Student: What surface does this minibinder cover on its target, a DUF218 domain-containing protein from Macrococcus?

Target: MNIHNITNTIFIEDKLKKSDVLLIPGSSELGLAEKACQLYLQKYANMIVVSGGFNKKLSIEDNEASYLKRYMIKKGIPEHKIIVDTFASNTQENAENSKIICEELDDINSAIIVCKNYHAGRVKKTYEKYFISGCDLMICPVIDSRNVNKKDWWKRTESKKIVLSEFEKLNKYFKTHES

Starting binder: MSEEEKKKIKKLVKEIAEEIAEEEDEEEAEKKVFKAYEDLKEYFKELGISPNTIGIALKVYVHLKKEERRRR

Structure prediction before any mutation:
Amino acid sequence: MNIHNITNTIFIEDKLKKSDVLLIPGSSELGLAEKACQLYLQKYANMIVVSGGFNKKLSIEDNEASYLKRYMIKKGIPEHKIIVDTFASNTQENAENSKIICEELDDINSAIIVCKNYHAGRVKKTYEKYFISGCDLMICPVIDSRNVNKKDWWKRTESKKIVLSEFEKLNKYFKTHES
Amino acid sequence: MSEEEKKKIKKLVKEIAEEIAEEEDEEEAEKKVFKAYEDLKEYFKELGISPNTIGIALKVYVHLKKEERRRR
């Protein structure tokens, strides 16, 4: 097992620049919304797109995107600056649906993606493939409630299992990752 | 499906979204979006359009129409 290679493949963290939009792929983790609020208030972007549905139930209160939106409004983000995608159920759909939304917004050429740190590798590759072609994508990783850390993930059984599972998914889904 | 047919479908979705955007209650507007999505998904699926695409288009057009009204 090459710990260094796996770590660099999974735990993508980009230097952030002011961007046209913040993207939050599907999750109910408030930490993602908290980071997005921080970036918005620091003027890293002036629009937020949140993805995440759950079983497309009749009750809108049960979907992840609406849950995170309500949290961000309470933190002072104007409601009209947040667009929600309640229909996506996986990472590819998050990227595809966000593309549809952002193509209706003018001049989206750069995006910051706020995601779980151990998802970063797969999220970046997925959005490079399915989001707006040529858009400059920057990953802003967040440590979630599972507390997986790039500096010691191999030392804990649960963290190791999560990271190796993500590495295996990335290799299966993106066999052309050397290009 | 031709580009002309895609244009007509986009226009129809925009018209539905404009009607929904008149709803000032956010939760009620969300229910109307979901109902419109449910009513249209099988029809557009038969035309080769993903139901998710229709749902997302409705959401974004409702948002944009409300944003347009706010700026006035």

Tutor: It covers a hydrophobic patch with polar edges. The binder's third helix lies across target Ile83, Phe87, Ile100 and Ile101, while binder Lys10 and Glu26 form salt bridges with target Glu104 and Lys69. All structures and binding outcomes here are computed, not measured.

Student: Should I expect F34L to leave binding intact, or change it?

Tutor: Leave it intact, by prediction. Binder Phe34, in the second helix, only grazes target Lys57, and leucine makes no lasting contact, so little seems lost. The starting design remains the current lead.

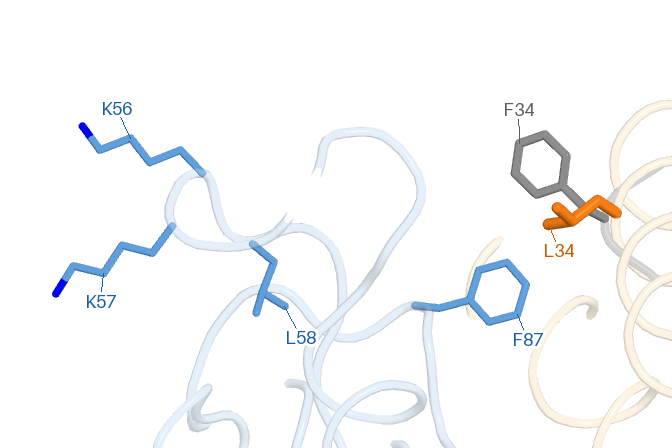
F34L near target Lys57, Leu58 and Phe87, with the old side chain gray, the new one orange and target residues blue. The close-ups each come from a single predicted structure, whose polar contacts are dashed; some don't hold up in repeat predictions, and the text doesn't count them.

Student: Evaluate E22K: better binder, worse, or equivalent?

Tutor: Equivalent in the model, so it is not kept. Neither side chain at this first-helix position engages the target, which probably explains why reversing the charge matters so little.

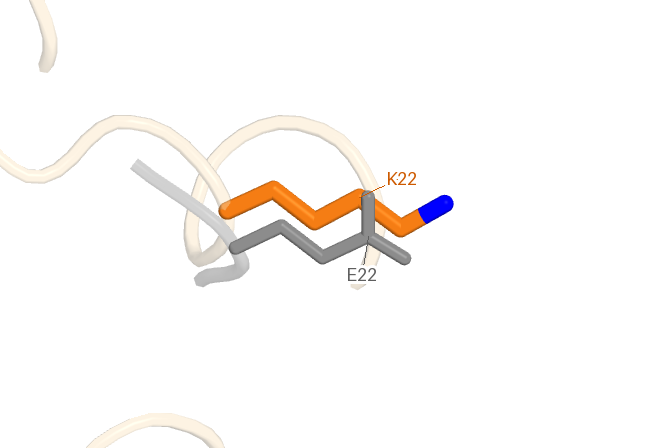
E22K, with no target residue close enough to draw.

Student: Does K10E+E30R+I56V+L64F favour or disfavour binding?

Tutor: It strongly disfavours predicted binding, leaving no reliable pose. Binder Lys10 paired with target Glu104, which a glutamate could repel, and binder Ile56 sat against target Phe87, Ile100 and Ile101, where valine offers less surface. Binder Glu30 and Leu64 had little or no contact. No single mutation can be blamed.

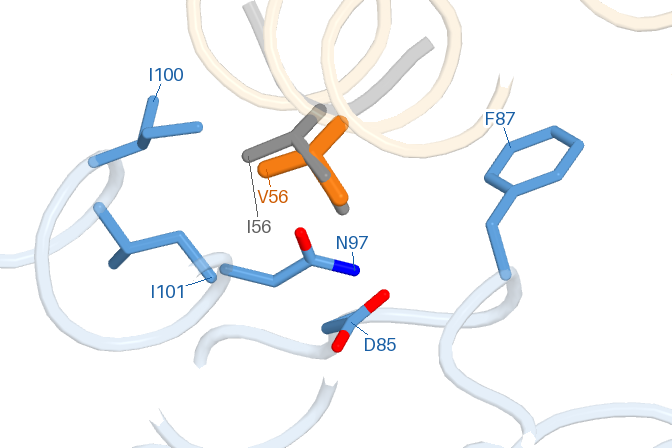
I56V among target Asp85, Phe87, Asn97, Ile100 and Ile101.

Student: Which direction does binding move with V60K?

Tutor: Sharply downward, with no dependable complex predicted. Binder Val60, in the third helix, rests on target Ile101 and Glu104. Lysine might seem a partner for that glutamate, but it probably forces a long, charged chain into a snug hydrophobic spot.

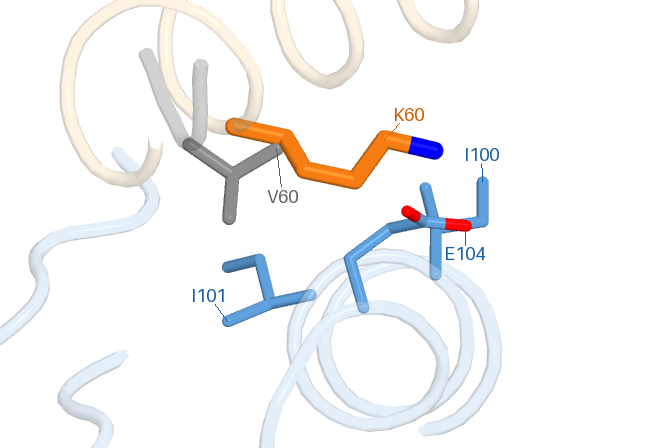
V60K beside target Ile100, Ile101 and Glu104.

Student: Would E30T disrupt binding?

Tutor: Yes, predicted binding weakens. Neither residue at this second-helix position holds a steady target contact. Binder Lys59 does lose its packing against target Thr86 and Phe87, but the contacts give no clear cause.

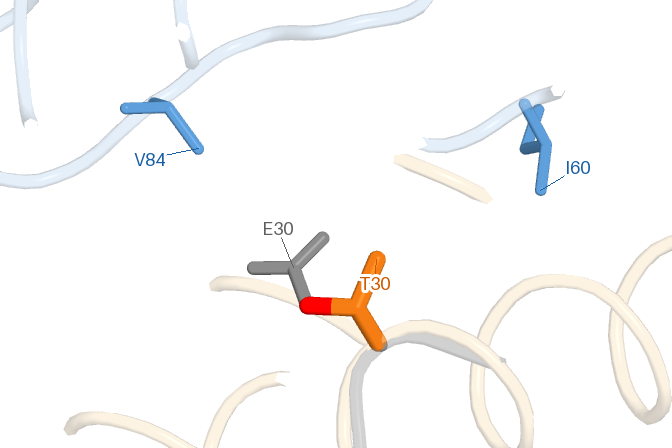
E30T near target Ile60 and Val84.

Student: Real talk, is E30L+F34E+N52R+H63F bad news for binding?

Tutor: Yes, predicted binding suffers badly, and no convincing pose emerges. Binder His63 hydrogen-bonded to the backbone of target His80 and packed against Ile83, and phenylalanine cannot make that bond. The other positions had faint contact at most, although new charges at binder 34 and 52 could also contribute.

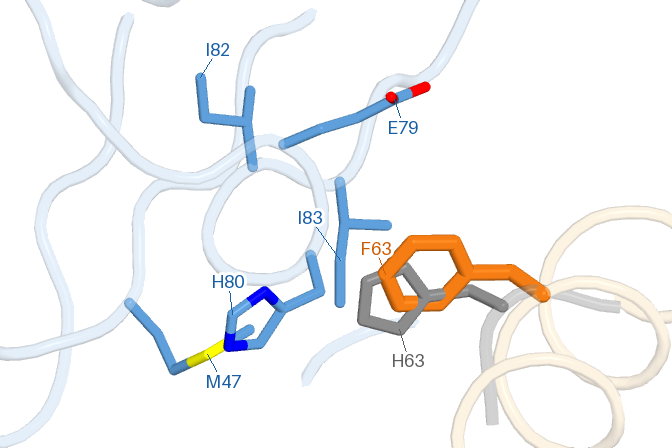
H63F near target Met47, His80 and Ile83.

Student: Should I expect K31E+R70L to preserve binding, or change it?

Tutor: Change it, much for the worse: the model cannot settle on a pose. Binder Arg70 lay against target His80, which the shorter leucine may not reach. Binder Lys31 had no stable contact, but its charge reversal cannot be ruled out.

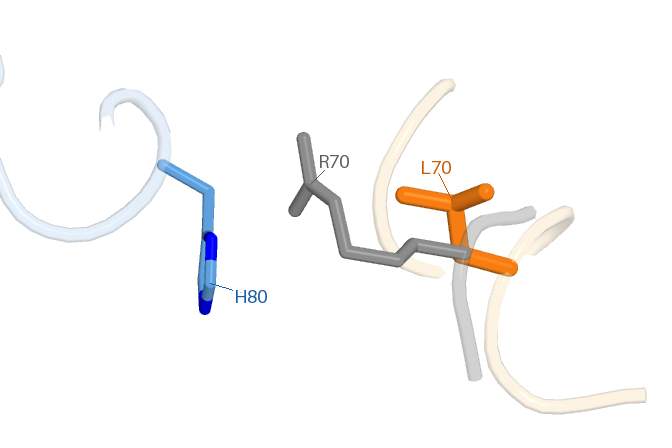
R70L beside target His80.

Student: Is K59T a better binder, worse, or equivalent?

Tutor: A better binder by prediction, and it becomes the current lead. Binder Lys59 packed against target Thr86 and Phe87, whereas threonine just brushes Ile83, Val84 and Phe87. Binder Glu30 gains a salt bridge to target Lys69, while binder Lys10 loses its bridge and His63 leaves target His80. Perhaps a short side chain lets the third helix settle more comfortably.

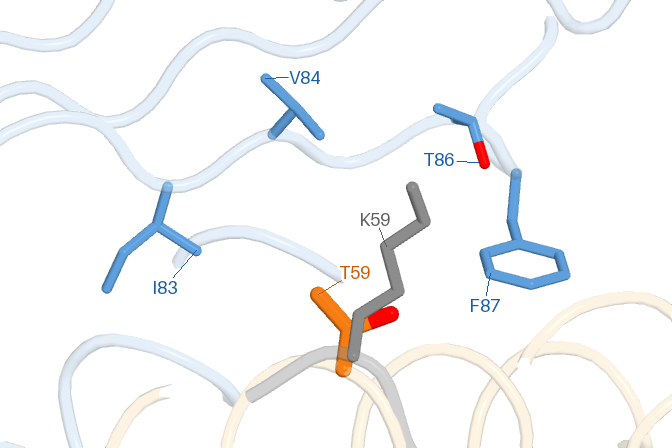
K59T beside target Ile83, Val84, Thr86 and Phe87.

Student: Comment on whether E26L+E27R+E30D+F34Y favours or disfavours binding.

Tutor: It disfavours binding in the model. Leu26 removes a like-charge pairing with target Glu79, but Arg27 creates another with target Arg70. Asp30 trades the bridge to target Lys69 for a hydrogen bond to Ser66, and Tyr34 keeps target Phe87 but loses Phe54. Binder Ile56 also parts from target Phe87. Together these seem to outweigh gains such as a bridge from binder Lys66 to target Glu79.

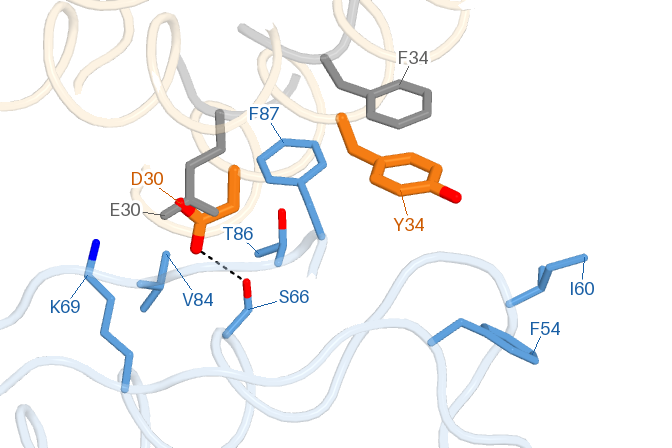
F34Y and E30D near target Phe54, Ser66, Lys69 and Phe87.

Student: Which way does binding move with T59F?

Tutor: Steeply downward in the prediction, with no trustworthy pose. Binder Thr59 sits close to target Ile83, Val84 and Phe87, where there is probably no room for a rigid ring. The earlier lysine could at least bend aside.

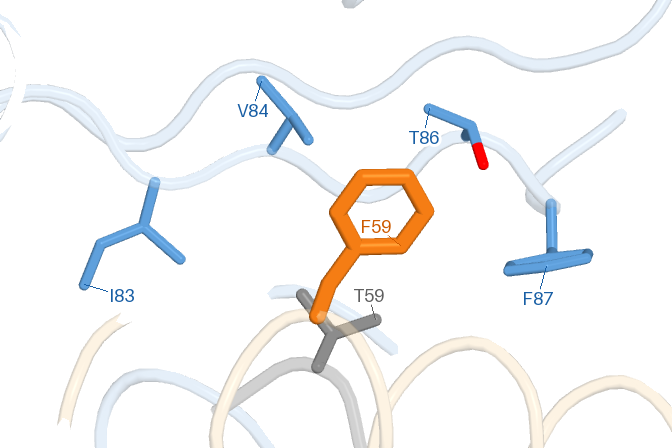
T59F beside target Ile83, Val84, Thr86 and Phe87.

Student: Would E30L+I56P disrupt binding?

Tutor: No, it enhances predicted binding, and both mutations enter the current lead. Binder Pro56 keeps isoleucine's contacts with target Phe87, Asn97, Ile100 and Ile101, dropping Asp85. Proline often breaks helices, but may be tolerated this near the helix's start. Binder Leu30 skims target Ser66 and gives up the Lys69 bridge, which binder Glu26 takes over, while binder Lys10 rejoins target Glu104. Neither mutation can be credited alone.

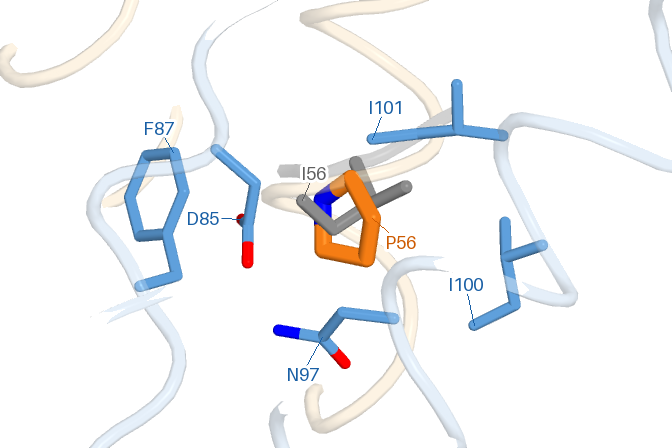
I56P among target Asp85, Phe87, Asn97, Ile100 and Ile101.

Student: Real talk, is H63L+L64K bad news?

Tutor: Yes, computed binding falls a long way. Binder Leu63 keeps target Ile83 and adds His80. Binder Lys64 replaces a glancing leucine contact with a salt bridge and a backbone hydrogen bond to target Glu104. Yet binder Val60 loses target Ile101, so the new polar contacts may come at the expense of more valuable hydrophobic packing.

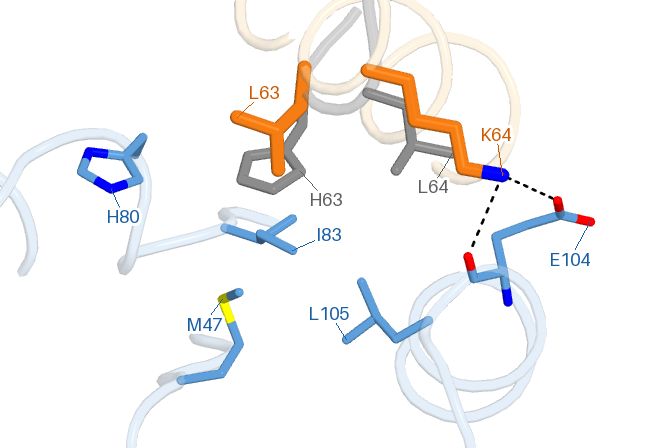
H63L and L64K near target His80, Ile83, Glu104 and Leu105.

Student: Should I expect G55V+P56Y+V60A+R70L to leave binding intact, or change it?

Tutor: Change it, greatly for the worse, with no credible pose predicted. Valine and tyrosine add bulk where binder Gly55 and Pro56 meet target Phe87, alanine offers less to target Ile101, and leucine cannot make binder Arg70's hydrogen bond to target His80. Any of these could be responsible.

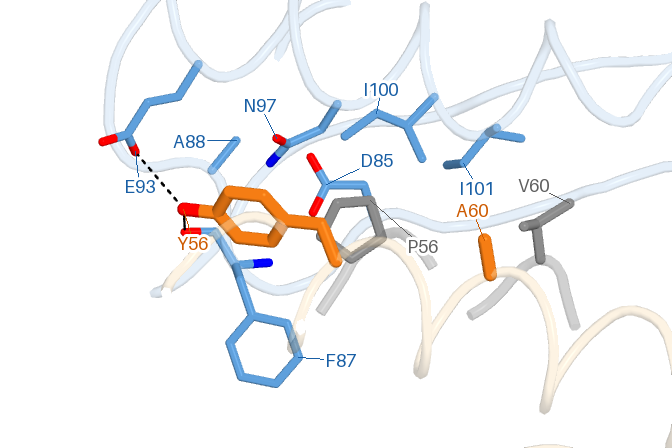
P56Y and V60A near target Phe87, Asn97, Ile100 and Ile101.

Student: Evaluate Y37R+N52H+V60Q+E67S: better, worse, or equivalent?

Tutor: A far worse predicted binder, lacking a reliable pose. Binder Tyr37 packed against target Phe87, Val60 against Ile101 and Glu67 against His80, while binder Asn52 only grazed target Asn97. A polar glutamine at 60 recalls the V60K step, though its effect is not isolated.

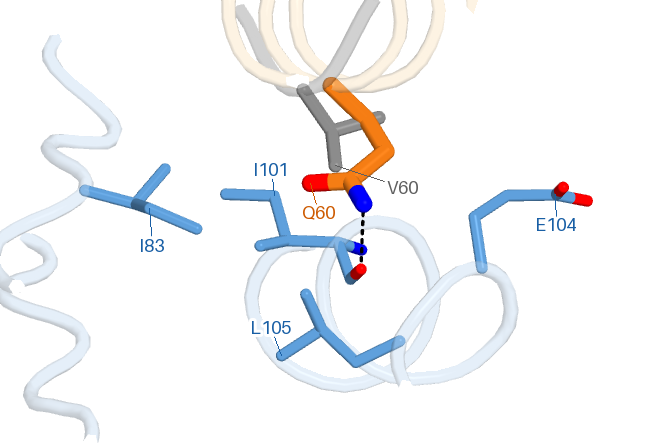
V60Q near target Ile83, Ile101, Glu104 and Leu105.

Student: Does V13L+V33I+E42D+S50P favour or disfavour binding?

Tutor: It favours binding in the model, and all four are kept. Only binder position 33 touches the target steadily, against Phe87 both before and after. Binder Leu30 now packs against target Leu58 and Phe87, while binder Tyr37 leaves that ring. The mutations may subtly reposition the helices, but their shares are unknown.

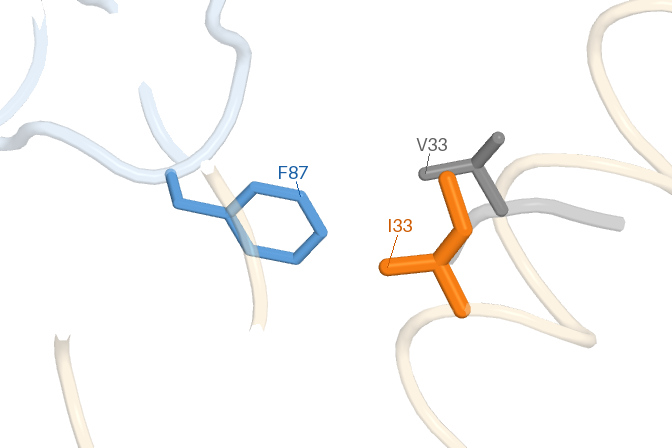
V33I beside target Phe87.

Student: Which design is best overall?

Tutor: That last one, carrying V13L+E30L+V33I+E42D+S50P+I56P+K59T. It is predicted to bind far better than the start, with a confidently modelled interface.

Final binder: MSEEEKKKIKKLLKEIAEEIAEEEDEEEALKKIFKAYEDLKDYFKELGIPPNTIGPALTVYVHLKKEERRRR

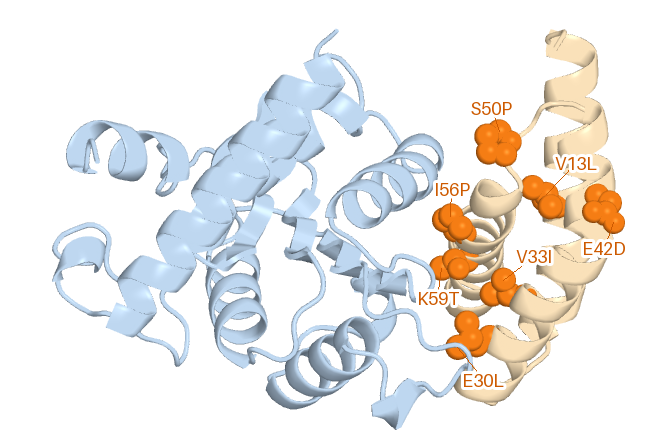
The final complex, with the target pale blue, the binder pale orange and side chains that differ from the start as orange spheres.

Student: So what does this target want from a binder?

Tutor: The predictions favour compact, nonpolar side chains at binder 56 and 60, against target Ile100 and Ile101, and a small one at 59. Hydrophobic binder residues at 30, 33 and 34 cover target Leu58 and Phe87. At the edges, binder Lys10 and Tyr61 meet target Glu104, binder Glu26 pairs with target Lys69, and binder His63, Glu67 and Arg70 flank target His80.

They argue against lysine at binder 60 and a bulky ring at 59. Less certainly, since mutations came together, they discourage replacing binder His63 or Arg70, or adding a salt bridge at the cost of hydrophobic packing.